# Shaping a Nanobody Against a Putative Sterol Carrier Protein

The surface covered by the starting nanobody was a largely helical patch, rich in methionine, on a putative sterol carrier protein from Cytophagales. Edits to this 120-residue binder were tried in rounds, each on the best design so far, called the baseline. All structures and shifts in binding described here came from computation, not experiment.

Target sequence: MSLESFTERVKKVVGTDSGLGKSVKFDLKGEGVVFVDATQVPNVISHEDKEADCTVKISEENANKMIDGDLNLMAAYMTGKVKVNGDMEMAMKVVQLIARRVKEGNI

Starting nanobody: EVQLVESGGGLVQPGRSLTLSCAASGFTVGNALMGWYRQAPGKQRELVAAIYGDLTKYIDSVRGRFTISRDNAKNSIYLQMNSLRPEDTALYYCARNSIGPDDTGGSFYWGQGTQVTVSS

Backbone model:
């Protein structure tokens, strides 16, 4: 249920071309993954659990808060609610993308 | 214009201490997630320590030996490095990782780095 719901929200955040240019994987801690391949246009979203340029480990609850705009991402990172492996500059671009989409009211 | 200027690196013997400084301009360090990163030859750049508001974060290999701090009046962050080891040898970078929720930039800004060499 929640993997599918989160996936649809990620599709809205990403759009046709997120501008990320690399791959990012959202690891929902045993609830599955959402893999965004932004090396292609249109960007491809799947549930394939493979290595990405940036992996974001986050609970489903916090993932939904993140997309709702209800999670302070910097504080969450500092306290371990969000864990990031790989390309830290990519992680910051994801933060920017989410913030922009929330501001636009698209999610 | 955002600038980050690191200083305080040098050649020191194992077990000694150094304090790195990073002077920032073009933004307020107190509003940002700031960090120290390091890159040893042939290795990827890795986080060492981060500070955001009153929260601090360290990698395991430096916890208890390194302390990150911020001086808002000087718009600067510092890294106190105690009990230095040869494996701490690296180019140390000050970085701005993000500015609060209203920042549409979200970009890293890096300084030029300051070299720390720990050798007997």
């Amino acid at each position: 249920m929640s993997l599918e719901s989160f996936t649809e929200r990620v599709k809205k955040v990403v759009g046709t071309d997120s501008g990320l240019g690399k791959s990012v994987k959202f690891d929902l801690k045993g609830e599955g993954v959402v893999f965004v391949d932004a090396t292609q246009v249109p960007n491809v979203i799947s549930h394939e659990d493979k290595e990405a340029d940036c992996t974001v480990k986050i609970s489903e609850e916090n993932a939904n808060k993140m997309i709702d705009g209800d999670l302070n991402l910097m504080a969450a990172y500092m306290t371990g609610k969000v864990k990031v492996n790989g390309d830290m500059e990519m992680a910051m671009k994801v933060v920017q993308l989410i913030a922009r989409r929330v501001k636009e009211g698209n999610i | 214009e955002v600038q980050l200027v690191e200083s305080g690196g040098g050649l020191v013997q194992p077990g000694r201490s150094l304090t790195l400084s990073c002077a920032a301009s073009g933004f307020t360090v107190g509003n940002a997630l700031m960090g120290w990163y390091r890159q040893a030859p042939g290795k990827q750049r890795e986080l060492v320590a981060a500070i955001y508001g009153d929260l601090t974060k360290y990698i395991d290999s430096v916890r208890g030996r390194f302390t990150i701090s911020r001086d808002n009046a000087k718009n600067s962050i510092y890294l106190q490095m105690n009990s230095l080891r040869p494996e701490d040898t690296a180019l140390y970078y000050c970085a701005r990782n993000s500015i609060g929720p209203d920042d549409t930039g979200g970009s890293f800004y890096w300084g030029q780095g300051t070299q720390v060499t720990v050798s007997s």

Residues are numbered sequentially along each chain, without an antibody numbering scheme. Initially, CDR1 and CDR2 gathered around target M74 and M78, CDR3 reached M92, and the binder's framework residue W110 hydrogen-bonded to target E89.

## The methionine patch

The first round tested N97D, at a CDR3 asparagine resting against target M92. The calculation disfavored it. No reliable pose emerged, possibly because a carboxylate is costly to bury beside methionine.

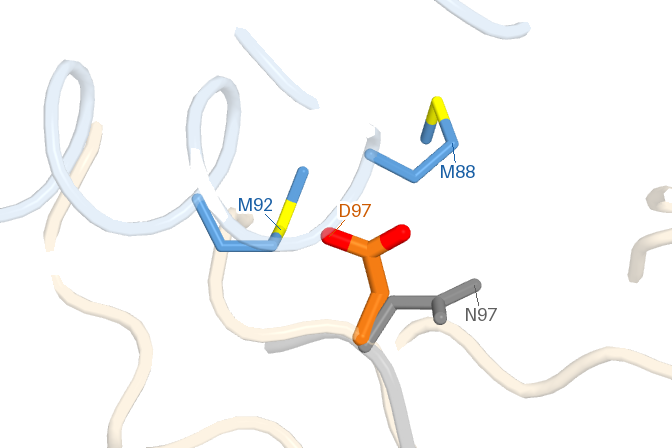
N97D beside target M88 and M92, with the old side chain gray, the new one orange and target residues blue. The close-ups each come from a single predicted structure, whose polar contacts are dashed; the text follows the consensus of the predictions, so the two can differ.

Round 2 introduced L33F in CDR1, where leucine touched target M74 and M78. This edit was expected to enhance affinity and entered the baseline. Phenylalanine kept both contacts and added target Y77 and M92, suggesting that its broad ring filled the hydrophobic patch better. Binder L47 also reached target Y77, while binder L55 lost target T79.

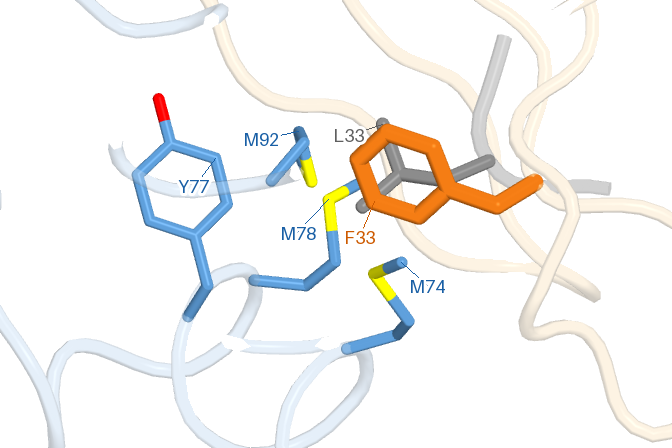
L33F with target M74, Y77, M78 and M92.

In round 3, Y52L replaced a CDR2 tyrosine that hydrogen-bonded to target N72 and lay against M74, A75 and M78. Predicted affinity hardly moved, and the baseline stood. Leucine preserved the packing without the hydrogen bond, so nonpolar contact probably mattered more than the hydroxyl.

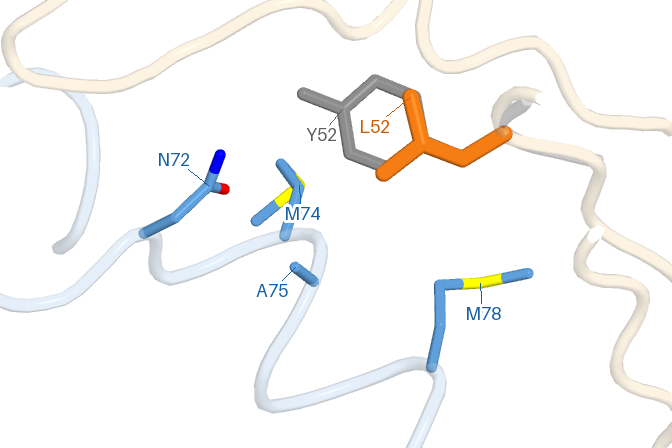
Y52L with target N72, M74, A75 and M78.

## The loops around the patch

Round 4 combined I99V, D103N and G105D in CDR3. Of the original residues, only I99 had steady partners, target M74 and V95. The calculation was indifferent to the set, which was not kept. None of the new residues held a contact, implying that the isoleucine's packing contributed little at this stage.

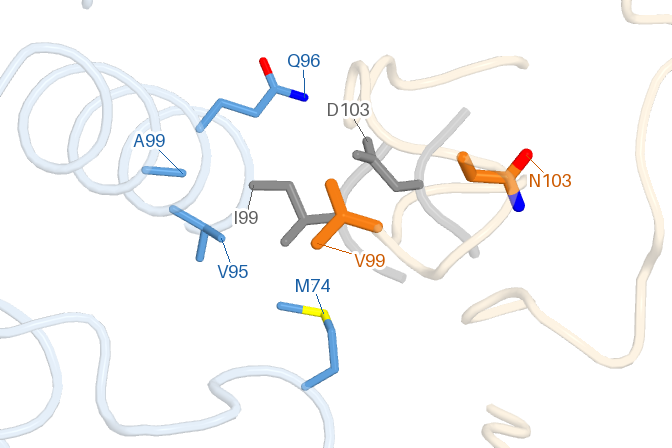
I99V and D103N near target M74, V95, Q96 and A99.

Round 5 brought L55K, S98R and F108V. Binder L55 had rested on target M78 and binder F108 on target M92, while the serine grazed target Q96. A large loss of affinity was predicted, and the binder could not be placed with confidence. Added charge near the methionines and removal of an aromatic ring were both plausible causes.

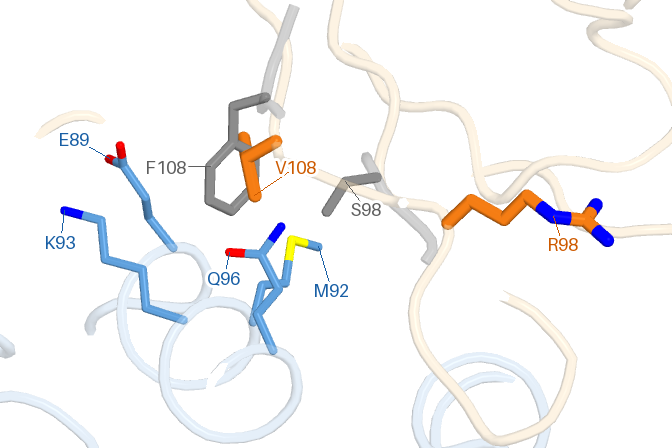
F108V and S98R near target E89, M92, K93 and Q96.

T104E, in round 6, changed a CDR3 threonine with no stable target contact. It was neither favored nor disfavored, and threonine stayed. The glutamate also found no partner, consistent with a position facing solvent in this baseline.

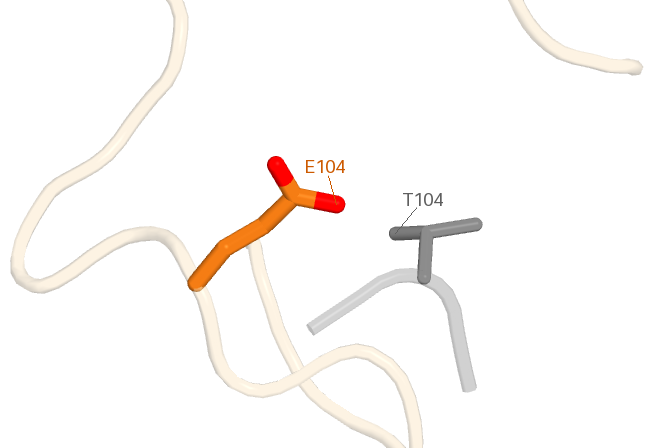
T104E, with no target residue near enough to draw.

Round 7 joined Y52W, K57I and N97V. The tyrosine had contacted target N72, M74, A75 and M78, and the asparagine target M92. The lysine had lain along target Y77 and M78, hydrogen-bonding to the Y77 backbone. The calculation strongly disfavored the combination and gave no dependable pose. Crowding by tryptophan or loss of the lysine's bond may have contributed, but the effects could not be separated.

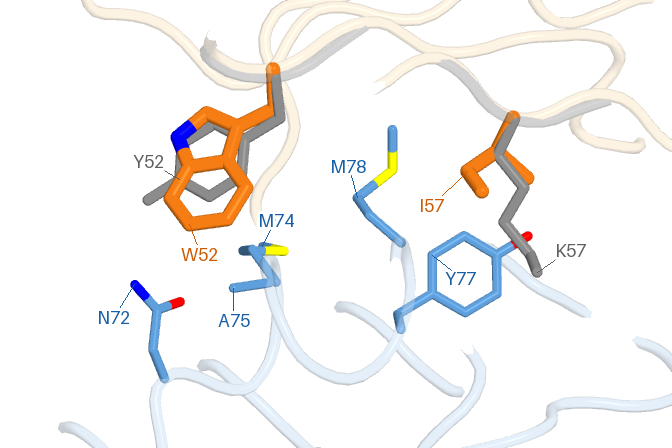
Y52W and K57I with target N72, M74, A75, Y77 and M78.

Round 8 made the single edit Y52E, at the same tyrosine bridging target N72 and the methionine patch. It was expected to reduce affinity sharply, and the binding geometry became uncertain. Because leucine had been tolerated, the likely problem was a charge against nonpolar side chains, rather than the missing ring.

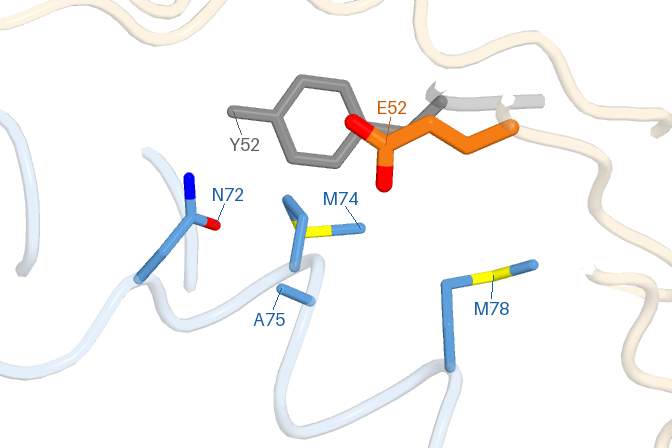
Y52E with target N72, M74, A75 and M78.

In round 9, I99V alone shortened the side chain touching target M74 and V95. Computed affinity was essentially unchanged, so isoleucine remained. Valine made no lasting contact, while binder T104 came to touch target K103. The lost packing was perhaps minor, or offset by that gain.

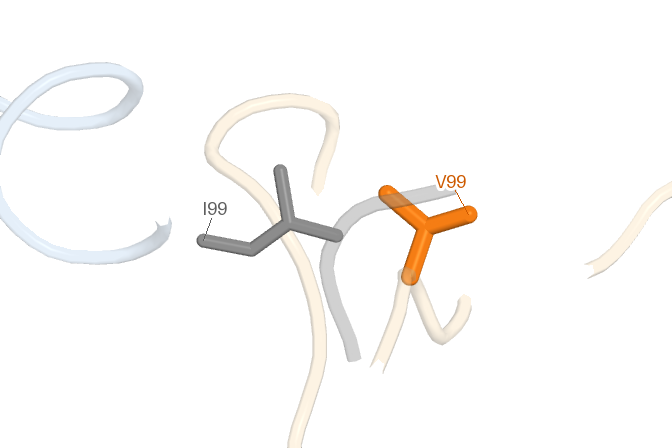
I99V, with no target residue within drawing range.

Round 10 comprised F33R, T56V and F108Y. Binder F33 had spanned target M74, Y77, M78 and M92; the threonine had brushed target M78, and binder F108 had met target M92. The set was heavily disfavored, leaving no trustworthy model of the complex. Arginine in the middle of the hydrophobic patch seemed the likeliest cause, although it was never tested alone.

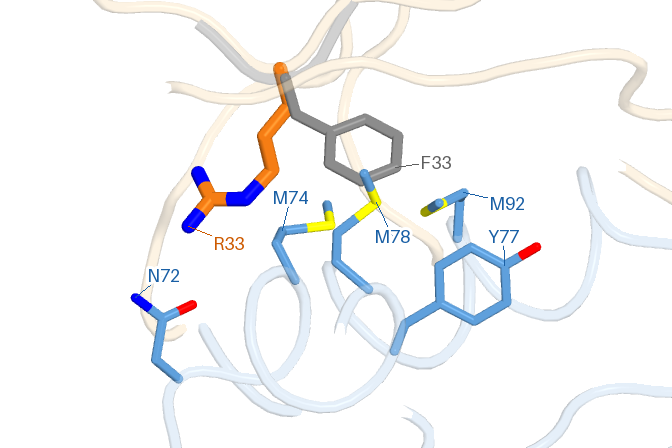
F33R with target N72, M74, Y77, M78 and M92.

## The CDR3 tip and the adjoining target surface

Round 11 tested D103N by itself, at an aspartate lacking any steady target partner. The calculation favored it, and it was carried forward. Asparagine hydrogen-bonded to the backbone of target M66, L71 and L73 and nestled against N72 and V95. Its amide can donate hydrogen bonds to backbone carbonyls, as aspartate cannot, which probably allowed the loop to settle.

Elsewhere, binder Y37 met target M88, and binder Q44 bonded to target K22 and D53. Binder R45 lost its salt bridge to target E89, binder Y52 its contact with target A75, and binder K57 its backbone hydrogen bond. D103N had brought no gain in round 4; since I99V alone was neutral, G105D may have masked the benefit there.

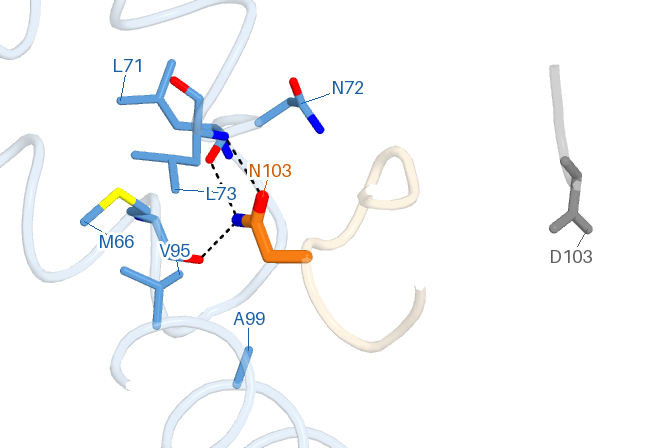
D103N with target M66, L71, N72, L73, V95 and A99.

Round 12 applied P101T, N103E and S107T. The asparagine held the backbone bonds just described, whereas the proline only skimmed target G69 and N72, and the serine target M92 and Q96. Affinity was expected to fall, and the edits were dropped. The pose shifted, neither threonine kept a contact, and the glutamate merely grazed target K103. Binder Q44 lost its bonds, and binder I99 left target L73. Like aspartate, glutamate lacks a side-chain donor, a plausible though unisolated explanation.

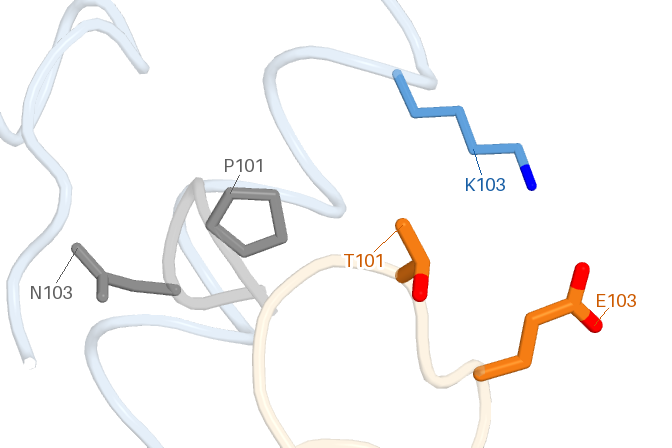
N103E and P101T with target K103.

Round 13 repeated T104E, now at a threonine that lay against target A99 and R100 and bonded to R100 through its own backbone. This time the calculation disfavored the edit. Glutamate had no stable partner, and the same binder Q44 and I99 contacts disappeared. A position that had been tolerant apparently became selective once the loop engaged the target.

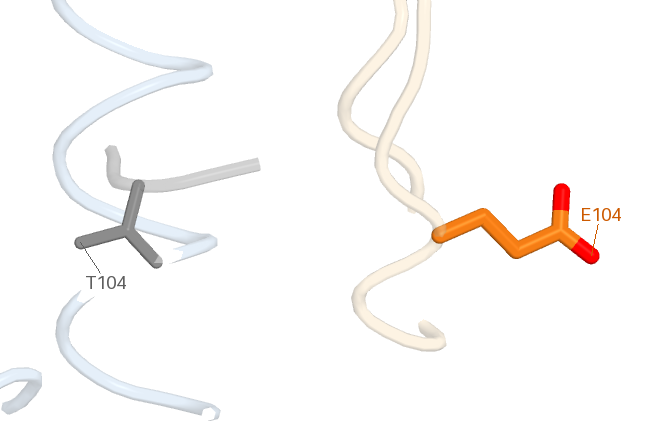
T104E, with no target residue close enough to show.

G105Y, in round 14, replaced a glycine whose backbone hydrogen-bonded to target Q96. The prediction was for reduced affinity, so the baseline held. Tyrosine formed no steady contact, and the framework contacts of binder Y37 and Q44 were lost. Glycine's flexibility may have suited this arrangement of the loop.

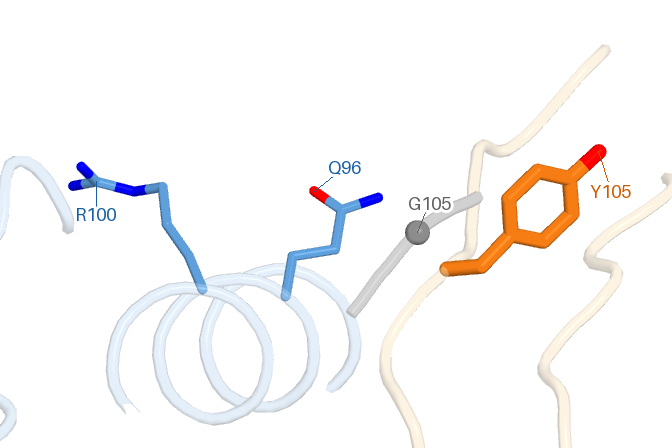
G105Y with target Q96 and R100.

Round 15 combined Y52L, G105Y and G106V. The tyrosine at binder position 52 touched target M78, and both glycines made backbone hydrogen bonds to target Q96. Together the edits were expected to enhance affinity, and all three entered the baseline. Leucine retained target M78, the new tyrosine only brushed Q96, and valine fitted against M92 and Q96.

Binder R45 regained its salt bridge to target E89, the backbone bond of binder T104 moved from target R100 to Q96, and binder I99 lost target M92. Y52L had been neutral on an earlier baseline and G105Y disfavored alone, making the valine's packing an attractive explanation. However, G106V was never isolated, and the edits may have acted jointly.

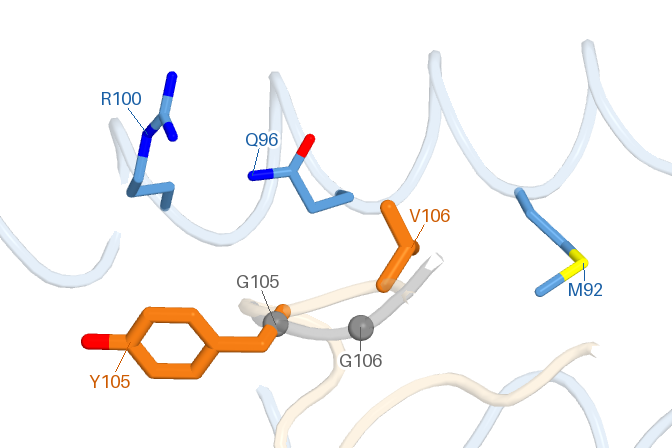
G106V and G105Y with target M92, Q96 and R100.

Round 16 introduced I99V, T104E and V106L. The isoleucine had touched target L73 and M74, and the valine target M92 and Q96. The threonine had lain against target A99, R100 and K103, with its backbone bonded to Q96. The calculation disfavored the set. The new valine exchanged target M74 for M92, glutamate lost target A99 but formed a salt bridge with K103, and leucine added target K93. These contacts did not clearly explain the decline, and a new salt bridge was evidently no guarantee of improvement.

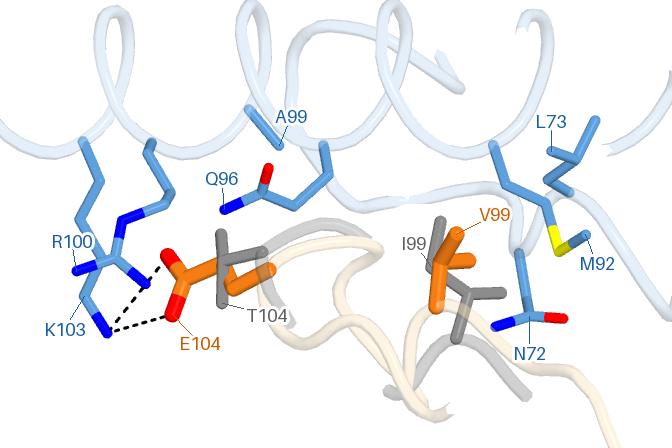
T104E and I99V with target N72, L73, M92, Q96, A99, R100 and K103.

## The interface as a whole

The best design came from round 15 and carried L33F, Y52L, D103N, G105Y and G106V. It was strongly favored over the starting nanobody, and its interface was modelled with confidence.

Final nanobody: EVQLVESGGGLVQPGRSLTLSCAASGFTVGNAFMGWYRQAPGKQRELVAAILGDLTKYIDSVRGRFTISRDNAKNSIYLQMNSLRPEDTALYYCARNSIGPDNTYVSFYWGQGTQVTVSS

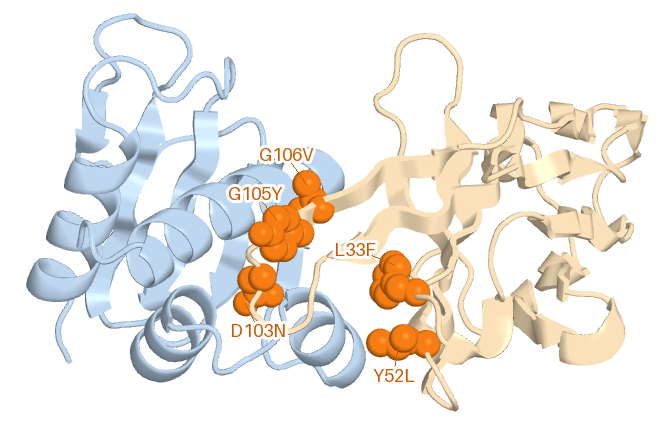
The final complex, with the target pale blue, the binder pale orange and side chains differing from the start as orange spheres.

The predictions favored hydrophobic cover over target M74, Y77 and M78, supplied by phenylalanine at binder position 33 and leucine or tyrosine at 52. Binder L47, A50, L55 and K57 completed that cover. In CDR3, they favored asparagine at 103 for bonding to the target backbone, threonine over glutamate at 104, and valine at 106, at least alongside binder L52 and Y105. Binder N97 and F108 flanked target M92, while binder R45 and D102 paired with target E89 and K103, respectively.

The calculations argued against acidic side chains at binder positions 52, 97 and 103, and at 104 once the loop was engaged, and against tyrosine at 105 on its own. Less certainly, because the evidence came from combined edits, they also discouraged positive charge at 33, 55 or 98 and tryptophan at 52.